# Antibody Fv design against a bacterial MarR family regulator

The target is a bacterial DNA-binding transcriptional regulator of the MarR family: MKTEDMLIGALLRVPAQAIQRRLIKGLNAAGFDELRLPHMAVLQFPGPDGARPGTIAERAGMSKQAINQLLRSLEGFGYIVRSDVPDEGRARIVRFTERGHAAFGKMVDLLRDIEDEWRAELGSERFAQLKELLFAVWDSPLVR

The starting binder is an antibody Fv: VH: QVQLQESGAEVMKPGASVKISCKATGYTFAWYKMEWMKQRPGGGLEYIGEIFPLYGFTYYNEKFKGKATFTADTSSNTAYMQLSSLTSEDSAVYYCARRGSILGYWGQGTTLTVSS VL: DIELTQSPATLSVTPGDSVSLSCRASQSVDNDLHWYQQKSHEPPRLLIKYASQLESGIPSRFSGSGSGTDFTLSINSVETEDFGMYFCGQGLILPYTFGGGTKLEIK

Predicted starting complex, target first:
Amino acid sequence: MKTEDMLIGALLRVPAQAIQRRLIKGLNAAGFDELRLPHMAVLQFPGPDGARPGTIAERAGMSKQAINQLLRSLEGFGYIVRSDVPDEGRARIVRFTERGHAAFGKMVDLLRDIEDEWRAELGSERFAQLKELLFAVWDSPLVR
Amino acid sequence: QVQLQESGAEVMKPGASVKISCKATGYTFAWYKMEWMKQRPGGGLEYIGEIFPLYGFTYYNEKFKGKATFTADTSSNTAYMQLSSLTSEDSAVYYCARRGSILGYWGQGTTLTVSS
Amino acid sequence: DIELTQSPATLSVTPGDSVSLSCRASQSVDNDLHWYQQKSHEPPRLLIKYASQLESGIPSRFSGSGSGTDFTLSINSVETEDFGMYFCGQGLILPYTFGGGTKLEIK
Repeated sequence: MKTEDMLIGALLRVPAQAIQRRLIKGLNAAGFDELRLPHMAVLQFPGPDGARPGTIAERAGMSKQAINQLLRSLEGFGYIVRSDVPDEGRARIVRFTERGHAAFGKMVDLLRDIEDEWRAELGSERFAQLKELLFAVWDSPLVR
Repeated sequence: QVQLQESGAEVMKPGASVKISCKATGYTFAWYKMEWMKQRPGGGLEYIGEIFPLYGFTYYNEKFKGKATFTADTSSNTAYMQLSSLTSEDSAVYYCARRGSILGYWGQGTTLTVSS
Repeated sequence: DIELTQSPATLSVTPGDSVSLSCRASQSVDNDLHWYQQKSHEPPRLLIKYASQLESGIPSRFSGSGSGTDFTLSINSVETEDFGMYFCGQGLILPYTFGGGTKLEIK
């Protein structure tokens, strides 16, 4: 199979899926064994200050219904909490617990391992070029 | 090149508090967890916990909850560990180390002596 | 907490000898077991990462093996600069833990 025989969507999907599967396996081995592949859609997005479920849904490209199901699951396992906003009837802010912080930190460690492996396989210069090109697309109107 | 420079040796009285610093150079400080370890004379290493400077996320080994408090200042690329209510059991060498996927970079160690 | 038990506690050898150091974990740590060398008045230095991967700049006479619960650090033909303390540490399950160490000393 040659490069010109594959469209960019397939070339991105397979590596992305492989990364996600490896993250879940690594998180489960580290003691976060409730986490499943769908939870990865949420784990990346609360950020340091937390986020509303609607914001998480938008960032993940998922429906609010799907996101709320995942959030209930993560809350039940102790990875997140919801803050009350006393003055408003708005959806609560989702924040990480200490266990959530630990899981997020492990995910970052695993991602760095993956990058080290790719850098070794592809070479440092080519890997850096790949990241630059992906960032140019990621931070652009092409994905908004 | 990655370097971690810890603050100098400390001699403290029981009941006091101390703040040990770890200044990082040679990498993007905010994006790597900083871990702290304790080593008593002739003893092994104990993991105290870690801070993720970008987010301010901390994790503490249960043995050190209430004893150690971590902070980080991303403007000065410096991580801090405060030890409170010092006793002679806190006399040790304290290391900071940068956690990537592994602990490849360690500070030089800060010797703390707690005596009356 | 995962307990790491290192043996022997002390190993007395002559330069040129080949030696093996053991680290046993109380439960599986997969390959997330790392070996460190520590000389007097110095911080630990990473030798072997992920059970068997030699860290950059470490002499090839060092090697690691094992997975799960039983791990070995081997030094082929010990040199005078190799004397000191050796620790294993696991990075899989919080809180991370270290072994009690093996002292490698000149006979």

The site is mostly helical. Target G47, P48, F96, H101, F104 and V108 form a largely nonpolar patch facing the aromatic residues of CDR-H2. Target E98, K106, D109, R112 and D113 offer charged partners, while target A29 and A30 lie against CDR-L3.

All structures and binding effects here are predictions drawn from modelled interfaces, not measurements. Numbering runs sequentially along each chain rather than following an antibody scheme. Each trial modifies the best design so far and is compared with it.

## The light-chain edge and the heavy-chain tyrosines

Trial 1 makes two replacements, Y to W at heavy-chain position 32 and L to Y at light-chain position 92. The original tyrosine lies against target R112 and hydrogen-bonds to it, and the leucine rests on target A29 and A30. Predicted affinity falls sharply, and the starting design stays. No reliable pose emerges. Both new side chains are larger, so crowding is plausible, but either could be responsible.

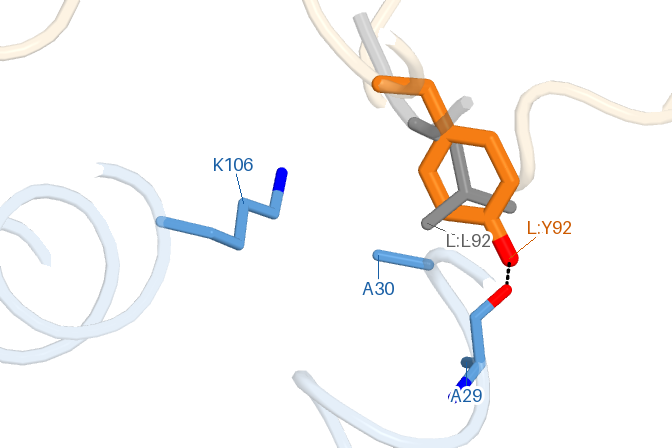
L to Y at light-chain position 92 near target A29, A30 and K106, with the old side chain gray, the new one orange and target residues blue. Dashes in these pictures mark polar contacts in a single prediction; the text counts only contacts that most of the models share.

Trial 2 changes D to E at light-chain position 32, where the aspartate forms a salt bridge with target K106. Predicted binding is essentially unchanged, and the aspartate stays. Glutamate makes the same bridge, which suggests that the flexible lysine can accommodate an acid of either length.

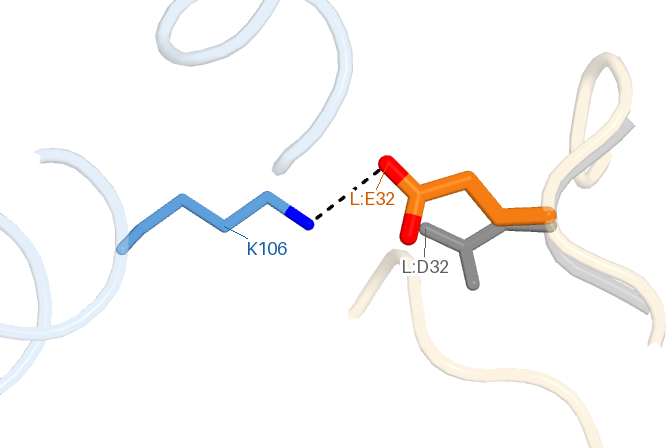
D to E at light-chain position 32, with target K106.

Trial 3 tries D to Q at light-chain position 30, a CDR-L1 residue that only grazes target A29. The variant scores about level with the starting design and is not kept. Glutamine is just as peripheral, so the charge here probably matters little.

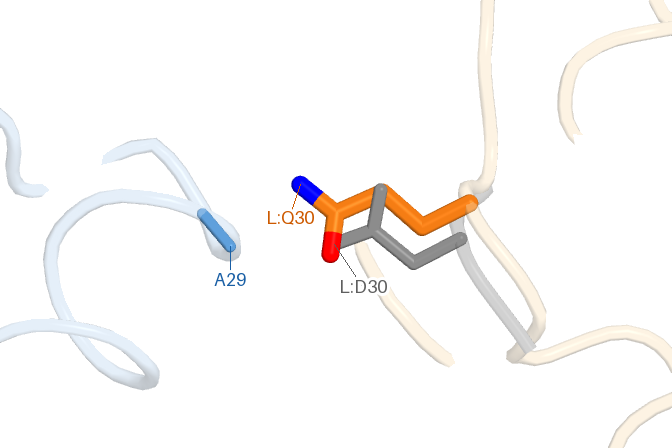
D to Q at light-chain position 30, with target A29.

Trial 4 combines Y to L at heavy-chain position 32 with Y to T at heavy-chain position 55. The first tyrosine engages target R112, and the second covers target G47, P48 and F104. The modelled interaction gets much weaker, and both replacements are dropped. The binder cannot be placed with confidence. Removing two rings likely costs contact surface, and leucine has no hydroxyl to offer the arginine.

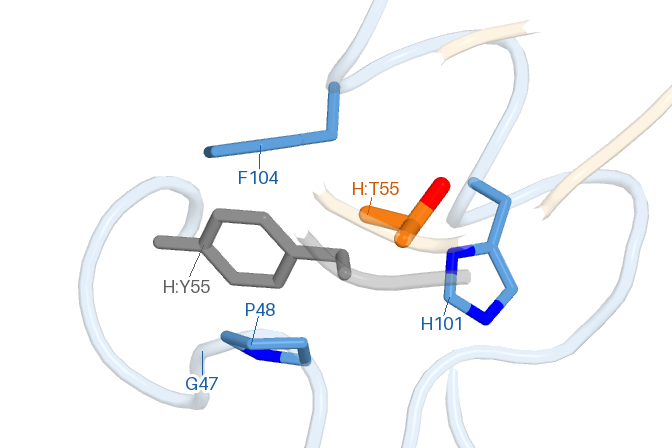
Y to T at heavy-chain position 55, with target G47, P48, H101 and F104.

## CDR-H3 and the charged helix face

Trial 5 makes one replacement, G to K at heavy-chain position 100, where the glycine has only marginal contact with target D109 and R112. Predicted affinity rises, and this becomes the best design so far. The lysine has no consistent target partner, so direct contacts do not explain the gain. Its positive charge may suit the acidic residues along this helix, or losing glycine may restrain the loop.

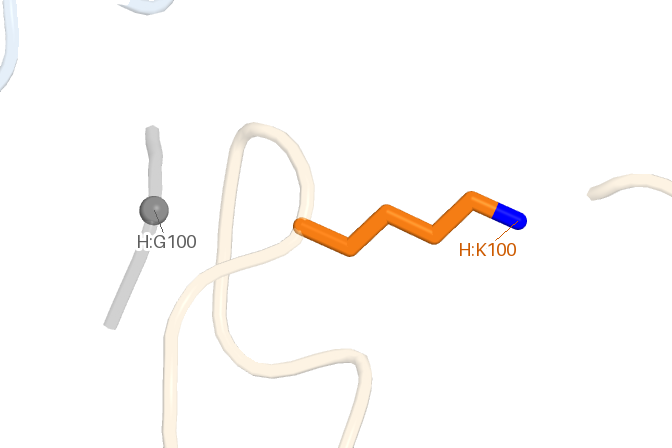
G to K at heavy-chain position 100, with the old binder overlaid on the new pose and no target residue near enough to draw.

Trial 6 pairs F to L at heavy-chain position 52 with S to D at heavy-chain position 101. The phenylalanine sits against target F104 and V108, while the serine now only brushes target D113 and D116. Predicted binding is reduced, and neither replacement is kept. Leucine retains both nonpolar partners, but the aspartate lands near the like charge of target D113. Light-chain D32 loses its bridge to target K106, although heavy-chain F57 gains contact with target P48. Repulsion is a likely contributor, but it is not tested alone.

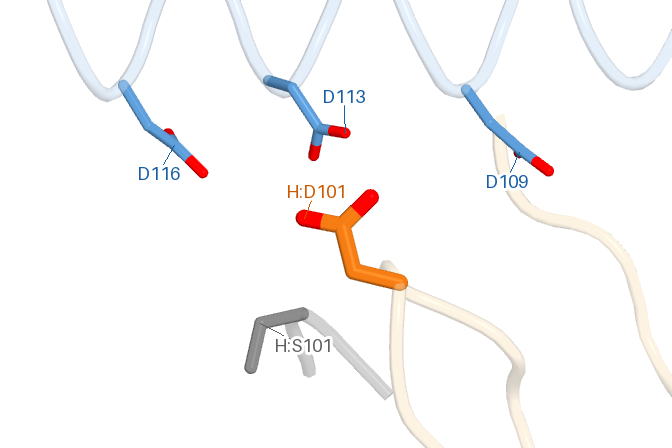
S to D at heavy-chain position 101, with target D109, D113 and D116 and the old binder overlaid on the new pose.

## CDR-H2, the nonpolar patch and neighbouring loops

Trial 7 introduces Y to L at heavy-chain position 55 and L to P at light-chain position 92. The tyrosine contacts target P48 and F104, and the leucine meets target A29 and A30. The pair is predicted to impair binding severely and is discarded. With no dependable pose, the cause is uncertain: leucine may be a poor substitute for a flat ring, and proline may distort CDR-L3.

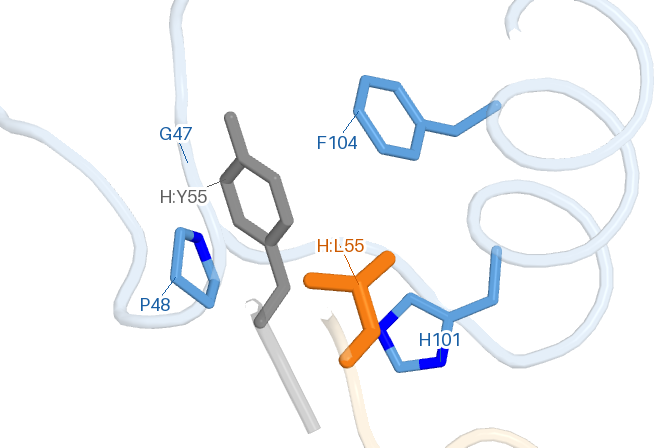
Y to L at heavy-chain position 55, with target G47, P48, H101 and F104.

Trial 8 changes F to L at heavy-chain position 57 and R to L at heavy-chain position 99. The phenylalanine nestles among target F96, H101 and F104, and the arginine lies against target D109 in a salt bridge. The variant scores far below the best design so far, which stands. Its binding geometry is unresolved, but leucine can supply neither an aromatic face nor a positive charge, and either loss could matter.

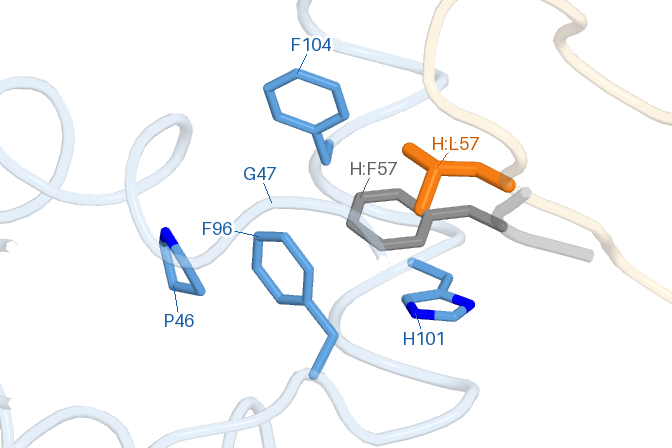
F to L at heavy-chain position 57, with target P46, G47, F96, H101 and F104.

Trial 9 combines F to Y at heavy-chain position 57 with Y to I at heavy-chain position 59. The phenylalanine touches target F96, H101 and F104, and the old tyrosine leans on target E98. The modelled interaction gets stronger, and both replacements are carried forward.

Heavy-chain Y57 keeps the ring's partners, reaches target G47 and P48, and hydrogen-bonds to the G47 backbone. Heavy-chain I59 contacts target E98, H101 and A102. Elsewhere, heavy-chain K100 gains a salt bridge to target D116, while light-chain L94 eases away from target A102. The added hydroxyl probably anchors the ring at the polar edge of the patch, and isoleucine may fit the helix more closely. Their contributions cannot be separated.

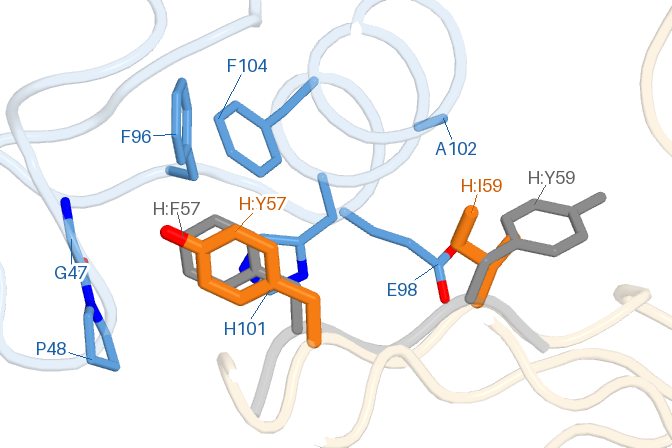
F to Y at heavy-chain position 57 and Y to I at position 59, with target G47, P48, F96, E98, H101, A102 and F104.

Trial 10 tries S to G at heavy-chain position 101 and L to E at light-chain position 94. The serine now hydrogen-bonds to target D113, and the leucine skims target A102. Predicted affinity falls steeply, so neither is adopted. Glycine loses the hydrogen bond, and glutamate finds no lasting partner. The links from heavy-chain Y60 to target E98 and from heavy-chain K100 to target D116 also disappear. Heavy-chain Y55 and R99 gain contacts with target P48 and D109 respectively, apparently too little to offset the polar losses.

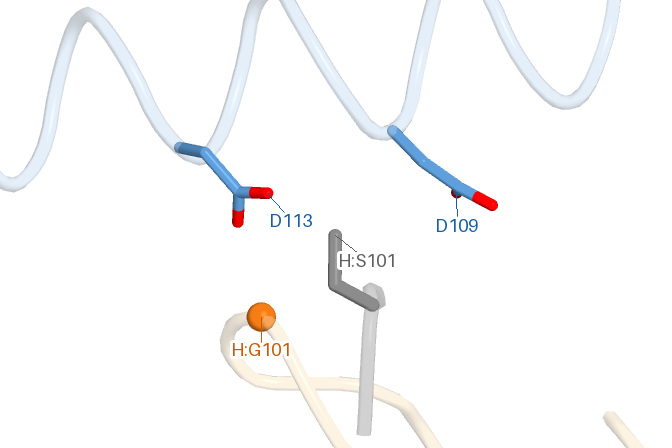
S to G at heavy-chain position 101, with target D109 and D113.

Trial 11 pairs Y to H at heavy-chain position 57 with L to N at light-chain position 92. The tyrosine spans the nonpolar patch and bonds to the target G47 backbone, while the leucine covers target A29 and A30. Predicted binding is greatly reduced, and the pair is dropped. No trustworthy pose is available to inspect. Histidine may be too short to do the tyrosine's job, and polar asparagine may suit the alanines poorly.

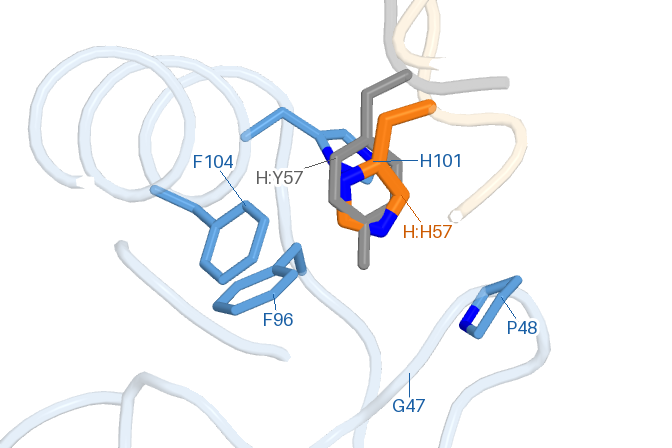
Y to H at heavy-chain position 57, with target G47, P48, F96, H101 and F104.

## The light-chain loops at target D113, A29 and A30

Trial 12 changes L to S at heavy-chain position 103 and Y to H at light-chain position 50. The leucine has no regular target contact, and the tyrosine by now only grazes target D113. Predicted binding is improved, and both replacements join the best design so far. Light-chain H50 hydrogen-bonds to target D113, while heavy-chain S103 stays off the interface. Heavy-chain R99 settles against target D109 in a salt bridge, though it also nears the positive target K106. The compact histidine may present its donor better, and the serine may act indirectly through CDR-H3.

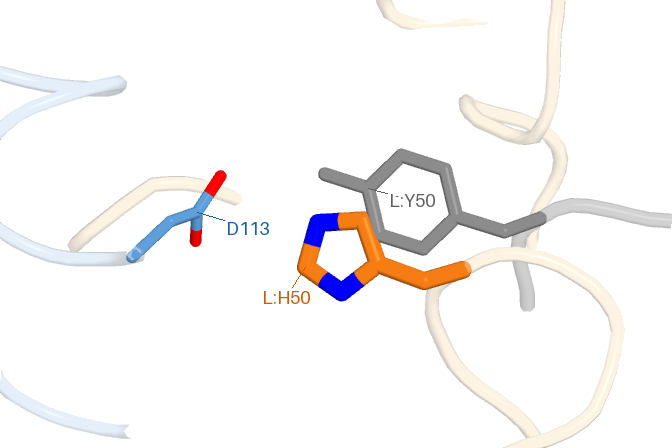
Y to H at light-chain position 50, with target D113.

Trial 13 introduces I to Y at heavy-chain position 59 and L to D at light-chain position 92. The isoleucine rests on target H101 and A102, and the leucine on target A29 and A30. The modelled interaction gets far weaker, and neither replacement is retained. The pose is too uncertain to give contacts. Earlier designs accommodate heavy-chain Y59, so a charge placed against the alanines is the stronger suspect, although that tyrosine now has different neighbours.

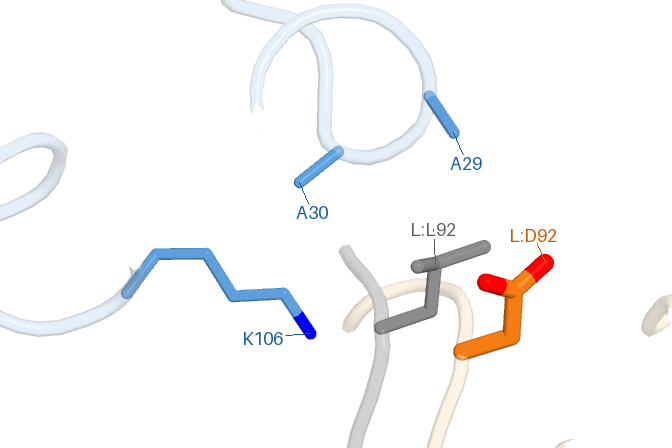
L to D at light-chain position 92, with target A29, A30 and K106.

Trial 14 combines S to F at heavy-chain position 103, which has no stable target partner, with L to K at light-chain position 92, which covers the same alanines. The variant scores below the best design so far and is set aside. Lysine reaches target A29 but not A30, and phenylalanine finds no partner. Heavy-chain K33 and K100 lose their packing against target G105 and R112 respectively, while heavy-chain R99 is no longer near target K106. Lysine's hydrocarbon stem may only partly replace leucine, and the bulky ring may shift CDR-H3.

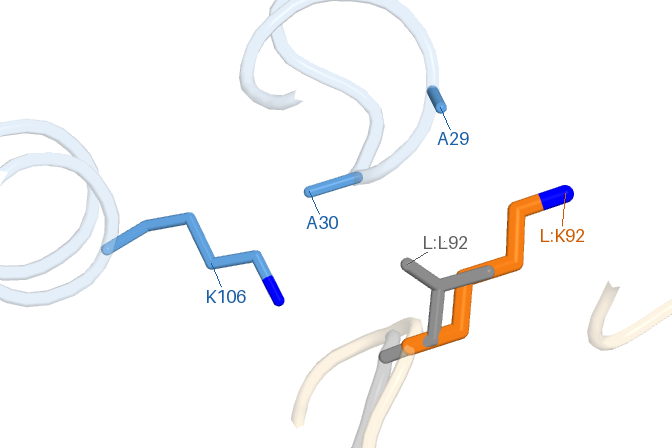
L to K at light-chain position 92, with target A29, A30 and K106.

## Along the central target helix

Trial 15 tries F to V at heavy-chain position 52 and K to Q at heavy-chain position 100. The phenylalanine contacts target F104 and V108. The lysine lies along target R112 and bridges to D116, close to the positive R119. Predicted affinity falls a long way, and both old residues stay. Neither new side chain holds a target contact. Heavy-chain K33 also loses its hydrogen bond to the target G105 backbone, and heavy-chain S101 its contact with target D109. Valine is probably too short for the patch, and glutamine lacks the charge for a salt bridge.

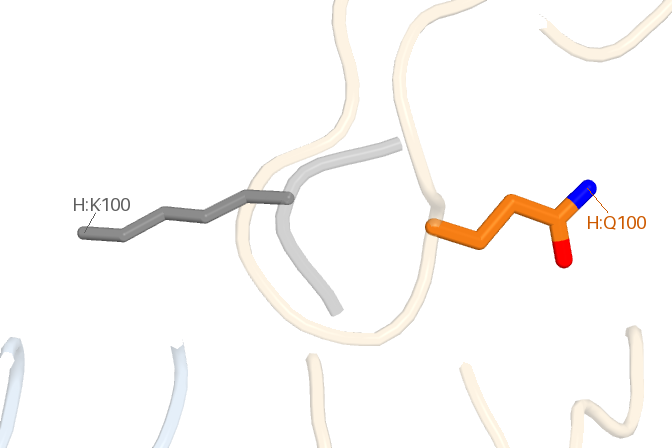
K to Q at heavy-chain position 100, with the old binder overlaid on the new pose and no target residue near enough to draw.

Trial 16 changes only Y to N at heavy-chain position 57, where the tyrosine bonds to the target G47 backbone and contacts target F96, H101 and F104. This is predicted to impair binding greatly, so the tyrosine remains. Asparagine keeps only target H101, and the backbone hydrogen bond from heavy-chain Y60 to target E98 is lost. Here the loss belongs to one replacement, and it suggests that a polar group cannot stand in for the ring's reach and surface.

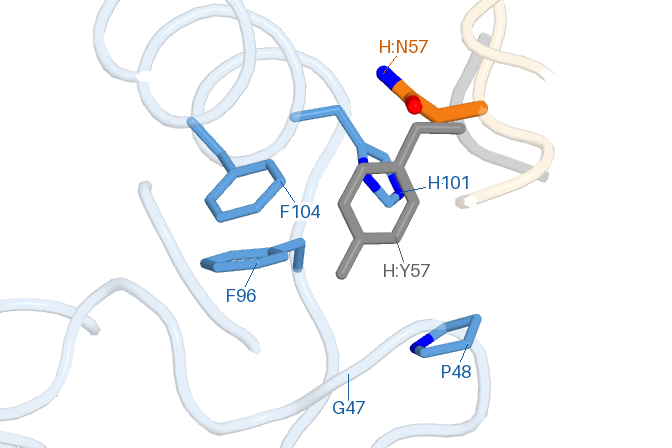
Y to N at heavy-chain position 57, with target G47, P48, F96, H101 and F104.

Trial 17 pairs K to R at heavy-chain position 33 with I to G at light-chain position 93. The lysine lies on target G105, hydrogen-bonds to its backbone and forms a salt bridge with target D109. The isoleucine touches target A30. Predicted binding is strongly reduced, and the pair is not kept. Arginine reproduces the lysine's contacts, whereas glycine loses target A30, and heavy-chain R99 no longer sits near target K106. Lost packing or a looser CDR-L3 is the likelier cause, though a cost from arginine cannot be excluded.

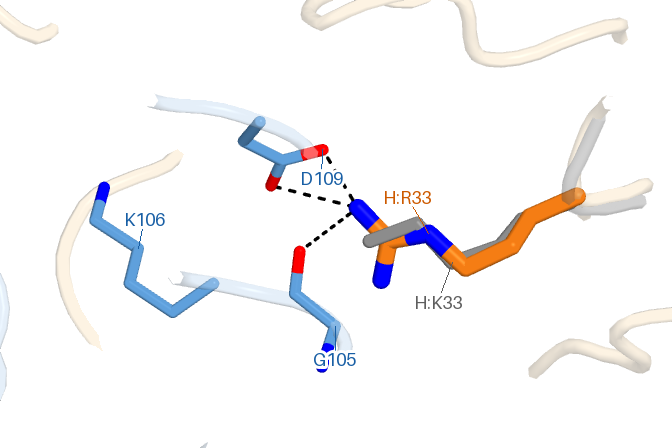
K to R at heavy-chain position 33, with target G105, K106 and D109.

## The whole interface

The best design overall comes from trial 12. It carries heavy-chain Y57, I59, K100 and S103 and light-chain H50. Its predicted binding is much improved over the start, and its interface is modelled with confidence.

Its sequence is: VH: QVQLQESGAEVMKPGASVKISCKATGYTFAWYKMEWMKQRPGGGLEYIGEIFPLYGYTIYNEKFKGKATFTADTSSNTAYMQLSSLTSEDSAVYYCARRKSISGYWGQGTTLTVSS VL: DIELTQSPATLSVTPGDSVSLSCRASQSVDNDLHWYQQKSHEPPRLLIKHASQLESGIPSRFSGSGSGTDFTLSINSVETEDFGMYFCGQGLILPYTFGGGTKLEIK

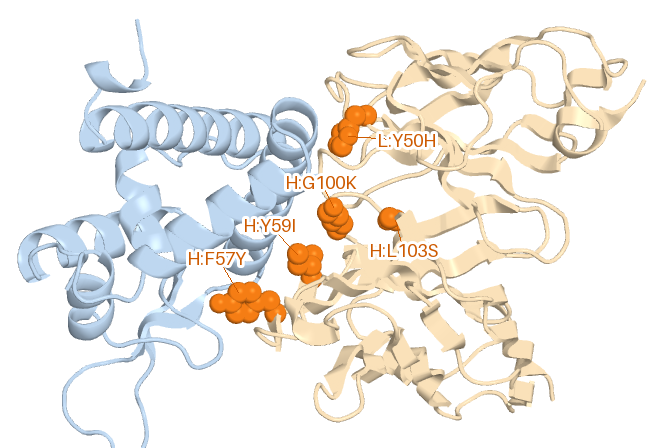
The final complex, with the target pale blue, the binder pale orange and side chains that differ from the start as orange spheres.

The predictions favor aromatic cover for the patch around target F104. The clearest case is heavy-chain Y57, whose ring packs into the patch while its hydroxyl can reach the target G47 backbone. Paired replacements also support heavy-chain F52 and Y55, with a branched nonpolar residue at heavy-chain position 59. At the other edge, they favor nonpolar light-chain L92 and I93 against the target alanines, although neither is varied alone.

Along the charged helix, the favored design supplies complementary partners. Heavy-chain K33 and R99 meet target D109, heavy-chain K100 meets target D116, and heavy-chain Y32 holds target R112. Heavy-chain S101 and light-chain H50 hydrogen-bond to target D113, and either acid at light-chain position 32 serves target K106.

The predictions argue against shrinking the CDR-H2 rings, placing an acid beside target D113, removing the positive charges of CDR-H3, or trading the nonpolar CDR-L3 side chains for polar residues, charges or glycine. Most of these cautions rest on paired replacements, and the firmest is to keep a large aromatic ring at heavy-chain position 57.